# Varying a nanobody against a DUF503 domain-containing protein

The target, a DUF503 domain-containing protein from Epsilonproteobacteria (possibly one domain of it): MTLTYANLRIDLPFVSSKKGRRAIINSIKERLSKLNCSLLDISGEYPKEAEIAISFLSPNEQSAISKIEKIETLLETKFPEIEAVLTYDFI

The starting binder, a 117-residue nanobody: QLQLVESGGGLVQAGGSMRLSCAASGFTSLNYAGWHRQAPGKQRELVAKIGRVSIFYDDSVKGRFTISRDNTKNTVYLQMNSLKVEDTAVYYCAALDGDETLEFKYWGQGTQVTVSS

Backbone model:
Amino acid sequence: MTLTYANLRIDLPFVSSKKGRRAIINSIKERLSKLNCSLLDISGEYPKEAEIAISFLSPNEQSAISKIEKIETLLETKFPEIEAVLTYDFI
Amino acid sequence: QLQLVESGGGLVQAGGSMRLSCAASGFTSLNYAGWHRQAPGKQRELVAKIGRVSIFYDDSVKGRFTISRDNTKNTVYLQMNSLKVEDTAVYYCAALDGDETLEFKYWGQGTQVTVSS
């Protein structure tokens, strides 16, 4: 059993308000929720940056890495206009 | 022919900084790459790895080391800050050909990093 914590940092240079950022974050969270992840918006005050906390359980580390790859693919295919970095740990 | 060549190693005082580079040639893409290190008498250990979007750091370097990639130069970097004597090791660049993440397949020859107190 592997518990994964991931931090998703997103650059949104085209966003001008926290309302605009929230709409984008909600869209990302909706798509990621289909991968059986726990998700929390932990974004700060600067509206051109977003941060989402992600956690999930997996049978083993290989299965956890496979889900990280699915998250990468989802971000690249459904949100190609954003720059994101996904940093993860096994706890 | 796929090749990885590390550079940037040397001697540095504790608390100092150093940047390692890994130049890749012959790769179609450098989507998965990483840095490992091997101290004398120890096994090679993962330091950091970078995927298409994902980044992983070993706990011993978190907050001090930063992995990055420049796709226009087919180069992977390791920025090492707040260096400690225990960071002394030979540092190896590694990469995958394709999207597999099980084991790195291609390795460089290594570059020595020595941190003096």

The target site combined a helical face, carrying the acidic E69, E72 and E76, with a strand running from A84 to F90. The nanobody's CDR2 reached both and paired with the strand through backbone hydrogen bonds, while CDR1 and CDR3 met the helical face. Residues are numbered sequentially along each chain, not by an antibody scheme.

All structures and binding outcomes here were predicted from models, and none was measured. Each variant was made from, and compared with, the best design up to that point, called the parent sequence.

## 1. Positions 49 and 52

The first variant combined two CDR2 edits, K to M at position 49 and R to T at position 52. K49 had only grazed target I65 and Y88, whereas R52 had formed salt bridges with target E72 and E76 and a hydrogen bond to T73.

Predicted binding was far weaker, and no reliable complex emerged. Losing a positive charge beside the glutamates was a likely cause, though the edits were not separated.

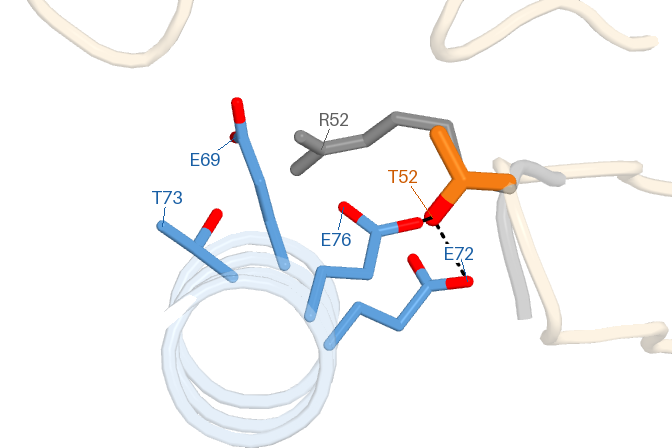
R to T at position 52, with the old side chain gray, the new one orange and target E69, E72, T73 and E76 blue. Here and below, any dashes link polar atoms that lie close in one sampled model; only those that persist from model to model count as bonds in the text.

## 2. Position 54

The edit was S to R at position 54, in CDR2. The serine had hydrogen-bonded to target E72 through both backbone and side chain, and rested against Y88.

The modelled interface deteriorated sharply, leaving the nanobody's placement uncertain. Arginine was probably too large for this spot between helix and strand.

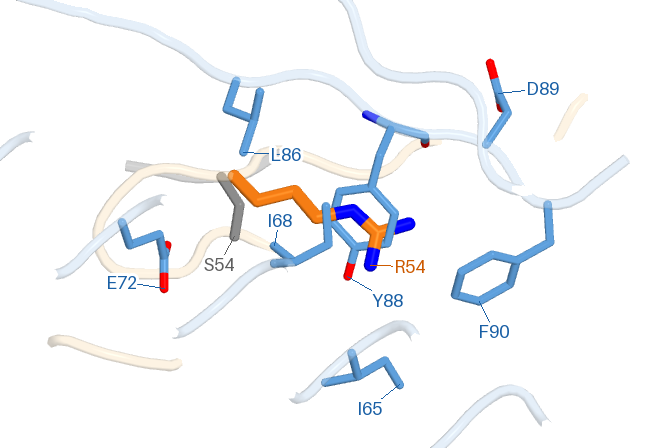
S to R at position 54, overlaid on the parent's pose near target I68, E72, L86 and Y88.

## 3. Position 32

In CDR1, Y to R at position 32 replaced a tyrosine that had hydrogen-bonded to target E72.

This variant was predicted to bind far more weakly, with no dependable pose. The lost bond may have mattered in this parent sequence, but the contacts did not explain why arginine failed to compensate beside an acidic surface.

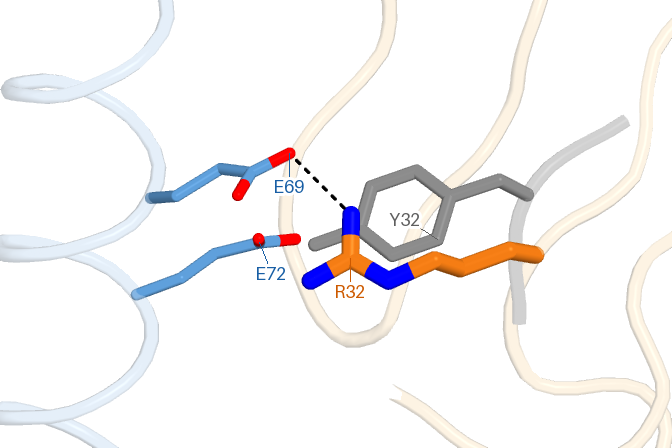
Y to R at position 32, beside target E69 and E72.

## 4. Positions 51 and 54

This variant paired G to R at position 51 with S to T at position 54, both in CDR2. G51 had lightly brushed target E72, the glutamate held by S54's hydrogen bonds.

Predicted binding was much weaker, and the bound arrangement was unresolved. Both edits added bulk near target E72, so either could have crowded it, even though threonine retained a hydroxyl.

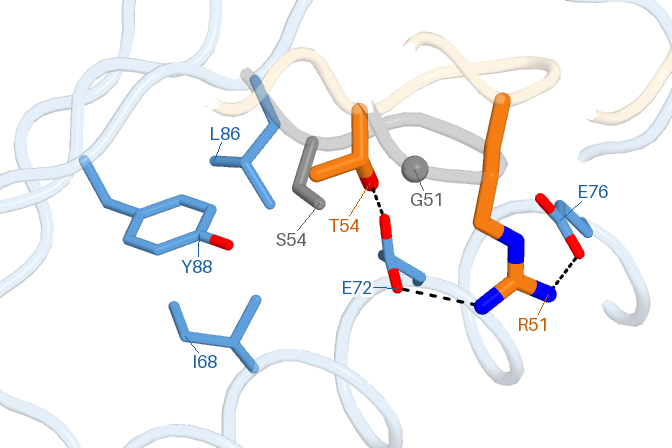
G to R at position 51 and S to T at position 54, near target E72, E76, L86 and Y88.

## 5. Position 56

With F to V at position 56, CDR2 gave up a ring that had lain against target Y88.

The modelled interface deteriorated severely, yielding no trustworthy contacts. Valine is hydrophobic too, but presumably lacked the reach and flat surface to cover the tyrosine.

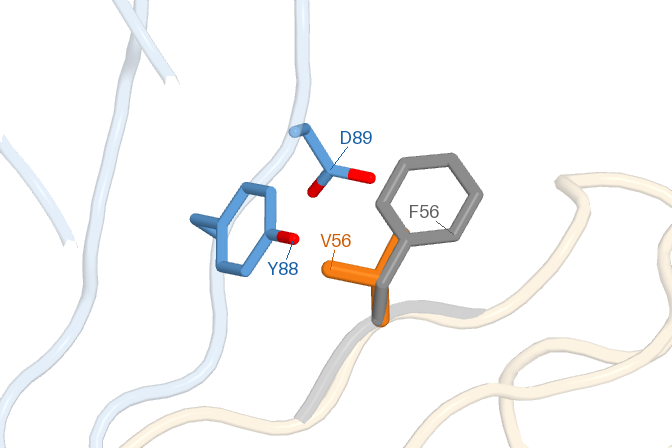
F to V at position 56, overlaid on the parent's pose beside target Y88 and D89.

## 6. Position 49

Next came K to R at position 49, where the lysine had made only marginal contact with target I65 and Y88.

Predicted binding was stronger, and this variant became the parent sequence. R49 formed a salt bridge with target E69, probably because arginine's longer reach and broad charged tip suited the carboxylate. Elsewhere, binder Y32, S54 and L102 gained packing against target E69, L86 and S66, respectively, while binder I55 lost its contact with target V85.

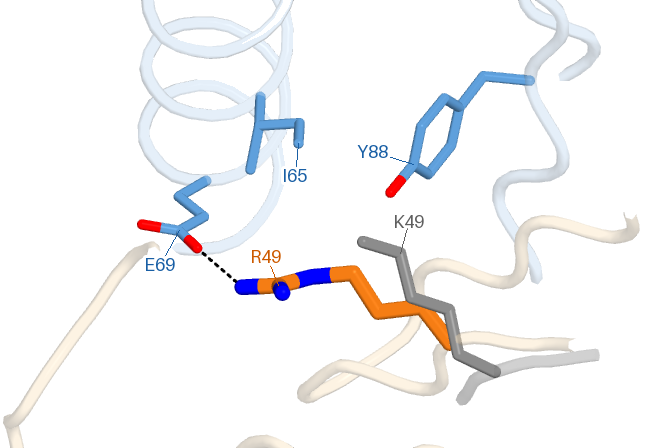
K to R at position 49, with target I65, E69 and Y88.

## 7. Position 56

The edit F to A at position 56 removed a ring that now contacted both Y88 and F90 of the target.

The variant was predicted to bind much more weakly and could not be placed reliably. As with valine, the likely problem was lost packing against the strand's aromatic residues.

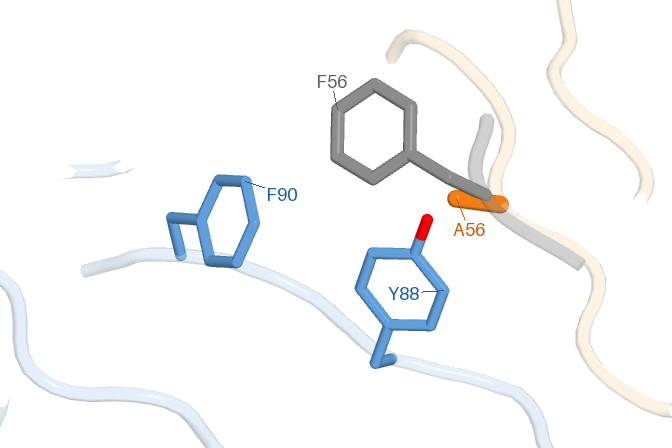
F to A at position 56, facing target Y88 and F90.

## 8. Position 54

Here the edit was S to I at position 54. The serine had been tucked against target E72, L86 and Y88, hydrogen-bonding to the glutamate.

The modelled interface deteriorated greatly, with no convincing pose. Isoleucine offered no hydroxyl and probably overfilled the space, despite the hydrophobic neighbours.

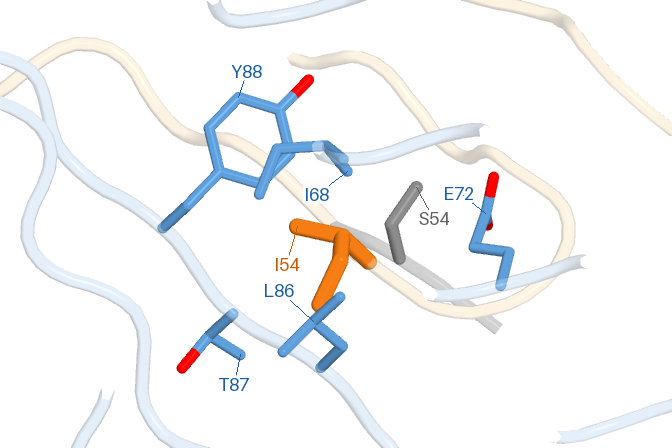
S to I at position 54, overlaid on the parent's pose among target I68, E72, L86 and Y88.

## 9. Position 52

This variant carried R to S at position 52. In the parent sequence, R52 had packed and formed a salt bridge with target E76, while its backbone bonded to E72.

Predicted binding was far weaker, and the complex was poorly defined. Short, neutral serine presumably could replace neither the charge nor the reach.

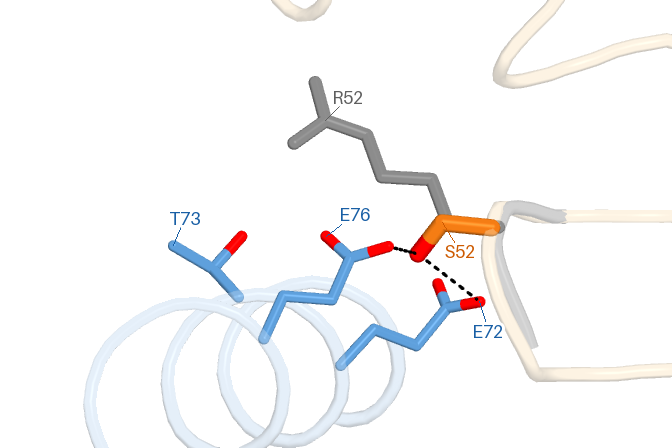
R to S at position 52, near target E72, T73 and E76.

## 10. Position 32

The edit Y to F at position 32 removed just a hydroxyl. The tyrosine had leaned on target E69 and hydrogen-bonded to E72.

Predicted binding was weaker. F32 kept the packing but lost the hydrogen bond, suggesting that a polar group was useful here. Added contact between binder R52 and target E72 did not make up the difference.

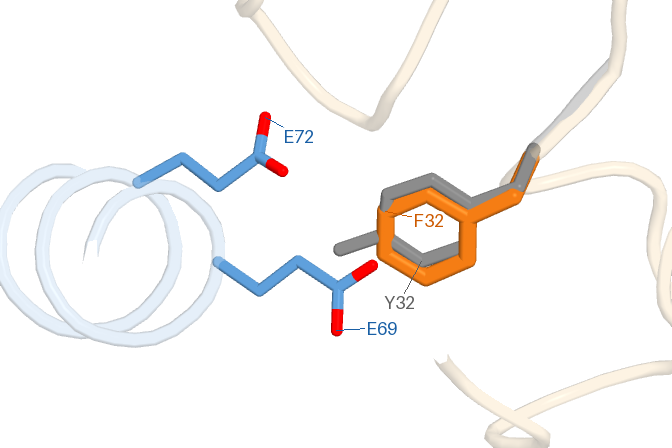
Y to F at position 32, with target E69 and E72.

## 11. Position 53

In CDR2, V to N at position 53 replaced a valine that had rested against target E72 and used its backbone to hydrogen-bond with E72 and L86.

The modelled interface deteriorated drastically, and no credible pose remained. Asparagine could in principle make the same backbone bonds, so its polar side chain was probably a poor match for the partly hydrophobic surroundings.

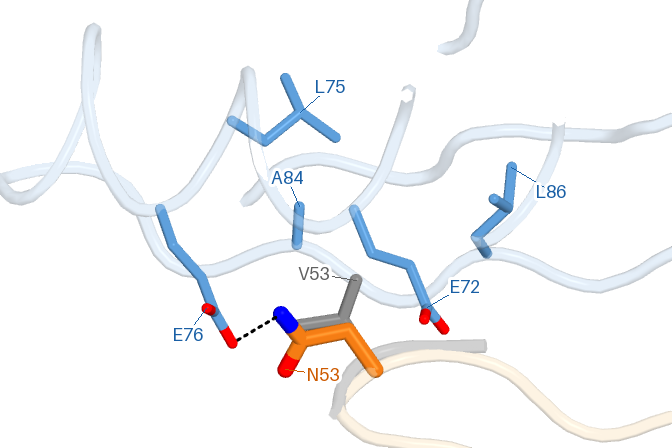
V to N at position 53, among target E72, L75, A84 and L86.

## 12. Position 56

The edit F to V at position 56 returned, now with binder R49 present. The ring had been touching target Y88 and F90.

Again predicted binding was far weaker, without a settled placement. The salt bridge gained at position 49 apparently could not offset the missing ring.

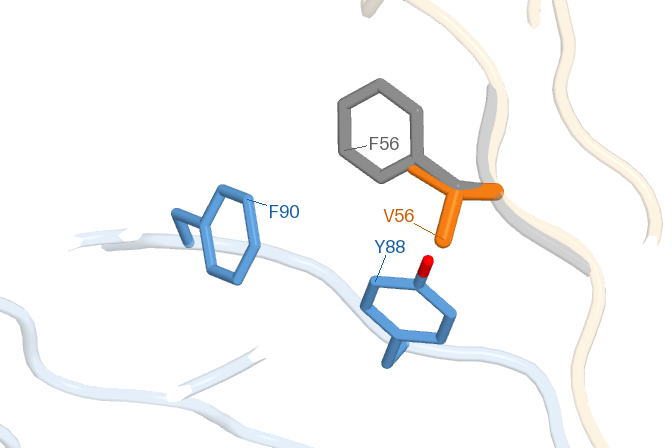
F to V at position 56, overlaid on the parent's pose beside target Y88 and F90.

## 13. Position 52

With R to H at position 52, an imidazole replaced the side chain that had paired with target E76.

The nanobody was predicted to bind far more weakly, and its new contacts were uncertain. Histidine is shorter and mostly uncharged at neutral pH, so it likely shared the shortcomings of serine and threonine.

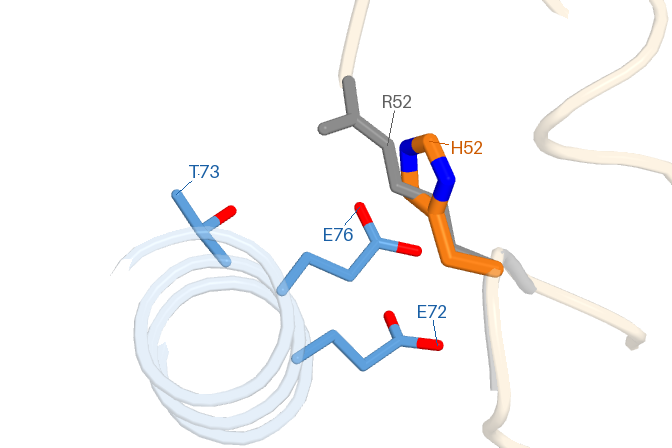
R to H at position 52, near target E72, T73 and E76.

## 14. Positions 32 and 54

This variant joined Y to R at position 32 and S to R at position 54. Both old residues had hydrogen-bonded to target E72, with Y32 also touching target E69, and S54 target L86 and Y88.

The modelled interface deteriorated steeply, giving no reliable structure. Crowding at position 54 would fit variant 2, although this pair could not apportion the effect.

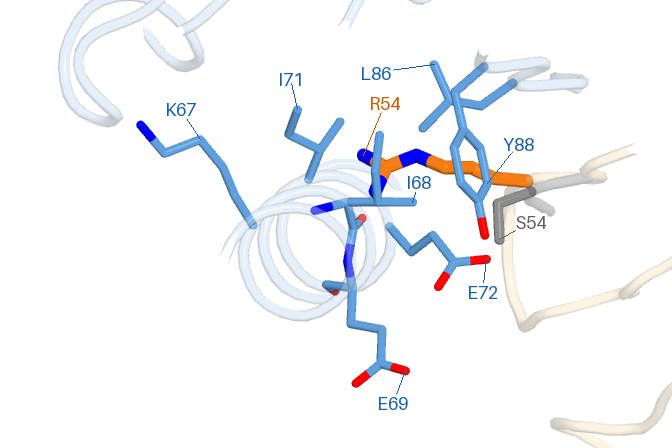
S to R at position 54, overlaid on the parent's pose near target I68, E72, L86 and Y88.

## 15. Position 53

The edit V to I at position 53 added one carbon. Valine's packing had been limited to target E72, alongside backbone hydrogen bonds to E72 and L86.

The modelled interface improved, and the edit joined R49 in the parent sequence. I53 preserved those interactions and also packed against target A84 and L86, probably filling hydrophobic space that valine had left open.

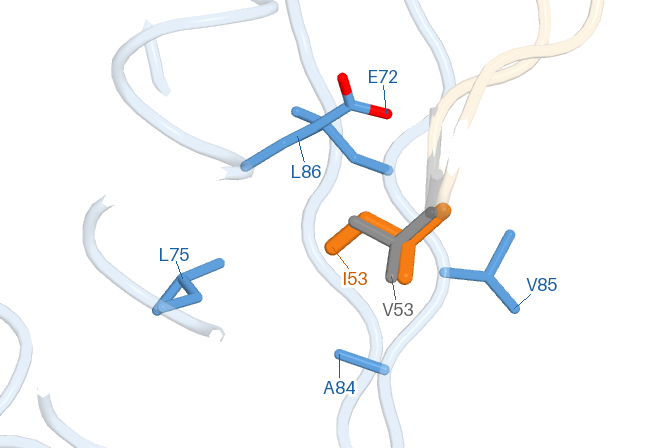
V to I at position 53, among target E72, L75, A84 and L86.

## 16. Position 101

In CDR3, T to W at position 101 replaced a threonine lying against target E69.

This variant was predicted to bind more weakly. W101 touched the same glutamate without finding new partners, and binder E103 lost a hydrogen bond to target Q62. The bulky ring may have shifted the loop.

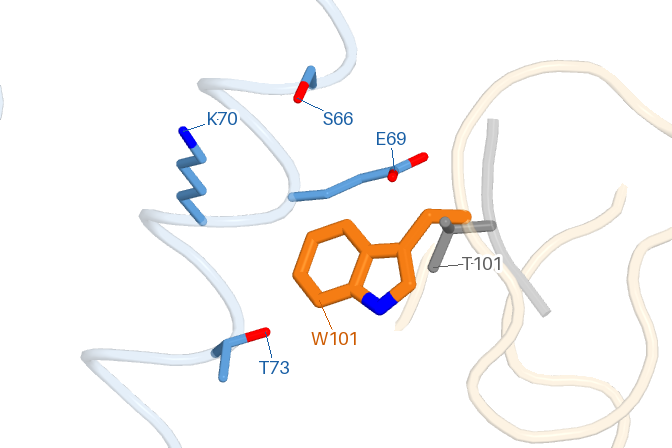
T to W at position 101, near target S66, E69, K70 and T73.

## 17. Positions 32 and 55

Here Y to R at position 32 came with I to M at position 55, in CDR2. Y32 had contacted target E69 and hydrogen-bonded to E72, while I55 had made backbone bonds with target L86 and Y88.

Predicted binding was stronger, and both edits entered the parent sequence. R32 formed a salt bridge with target E69, and M55 kept the backbone pairing while adding packing against target V85. Binder R52 gained a salt bridge and packing with target E72, plus a hydrogen bond to the E69 backbone. In exchange, binder R49 lost its bridge and T101 its packing with target E69, and binder S54 stopped packing against target E72.

Better strand coverage, rearranged charge pairs or both could have been responsible. R32 alone had fared very badly in variant 3, so its effect apparently depended on the residues at positions 49, 53 or 55.

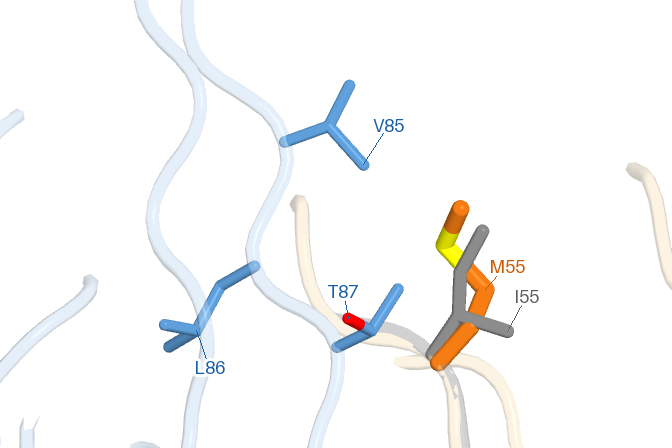
I to M at position 55, alongside target V85, L86 and T87.

## 18. Position 53

The edit I to M at position 53 replaced a branched side chain nestled against target E72, A84 and L86.

Predicted binding was essentially unchanged, so the parent sequence kept isoleucine. M53 retained the backbone bonds and reached target L75 and E76, but gave up packing against L86, which looked like an even trade.

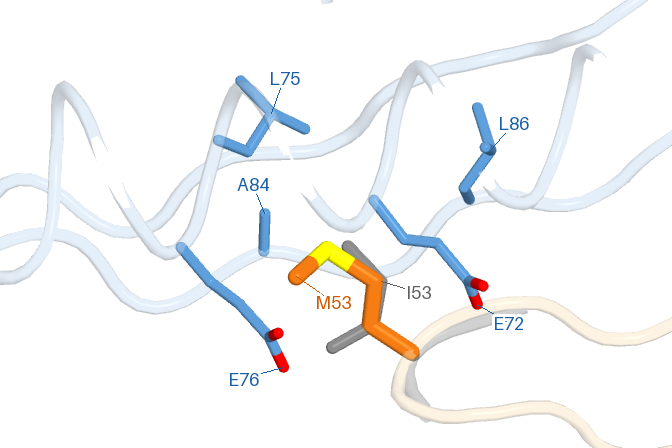
I to M at position 53, among target E72, L75, E76, A84 and L86.

## 19. Positions 51 and 55

This variant combined G to K at position 51 and M to H at position 55. G51 had scarcely met target E72, while M55 had covered target V85 and paired with the backbone of L86 and Y88.

The modelled interface deteriorated heavily, with no dependable pose. Lysine may have strained a loop shape that suited glycine, or histidine may have packed poorly; neither edit was tested alone.

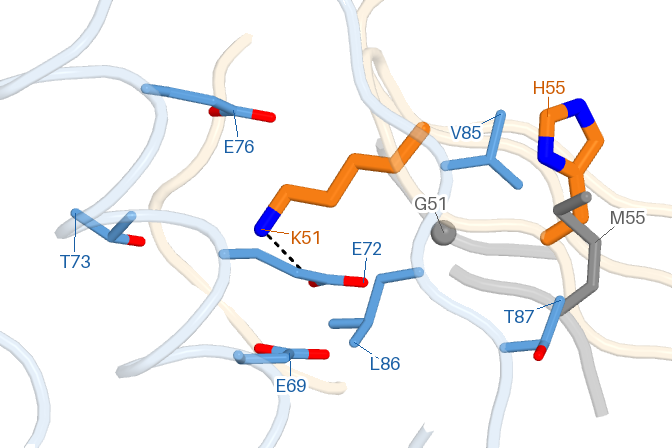
G to K at position 51 and M to H at position 55, near target E69, E72, V85 and L86.

## The best design and what the target wants

Variant 17 was best overall and was predicted to bind far more tightly than the start. It carried Y to R at position 32, K to R at position 49, V to I at position 53 and I to M at position 55.

Its sequence: QLQLVESGGGLVQAGGSMRLSCAASGFTSLNRAGWHRQAPGKQRELVARIGRISMFYDDSVKGRFTISRDNTKNTVYLQMNSLKVEDTAVYYCAALDGDETLEFKYWGQGTQVTVSS

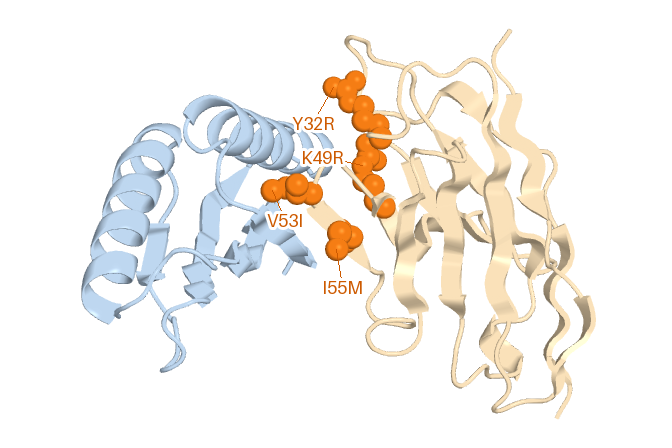
The whole final complex, with the target pale blue, the binder pale orange and side chains that differ from the start as orange spheres.

The predictions favored an interface carried by binder positions 52 to 56. Position 52 called for arginine, facing target E72 and E76. Position 53 suited isoleucine or methionine near target A84, and position 54 a small serine bonded to target E72. Position 55 supplied backbone pairing with the target strand, with methionine also covering V85, and position 56 called for phenylalanine's ring against target Y88 and F90.

Around that core, the models favored an arginine paired with target E69, first from position 49 and later from position 32, when R49 instead rested on target I65. Arginine at 32 succeeded only in the company of R49, I53 and M55.

The predictions argued against shortening or neutralizing R52, putting a polar residue at 53, enlarging S54 or shrinking F56, and less strongly against phenylalanine at 32 or tryptophan at 101. Keeping G51 also looked prudent, although its replacements were only tried alongside other edits.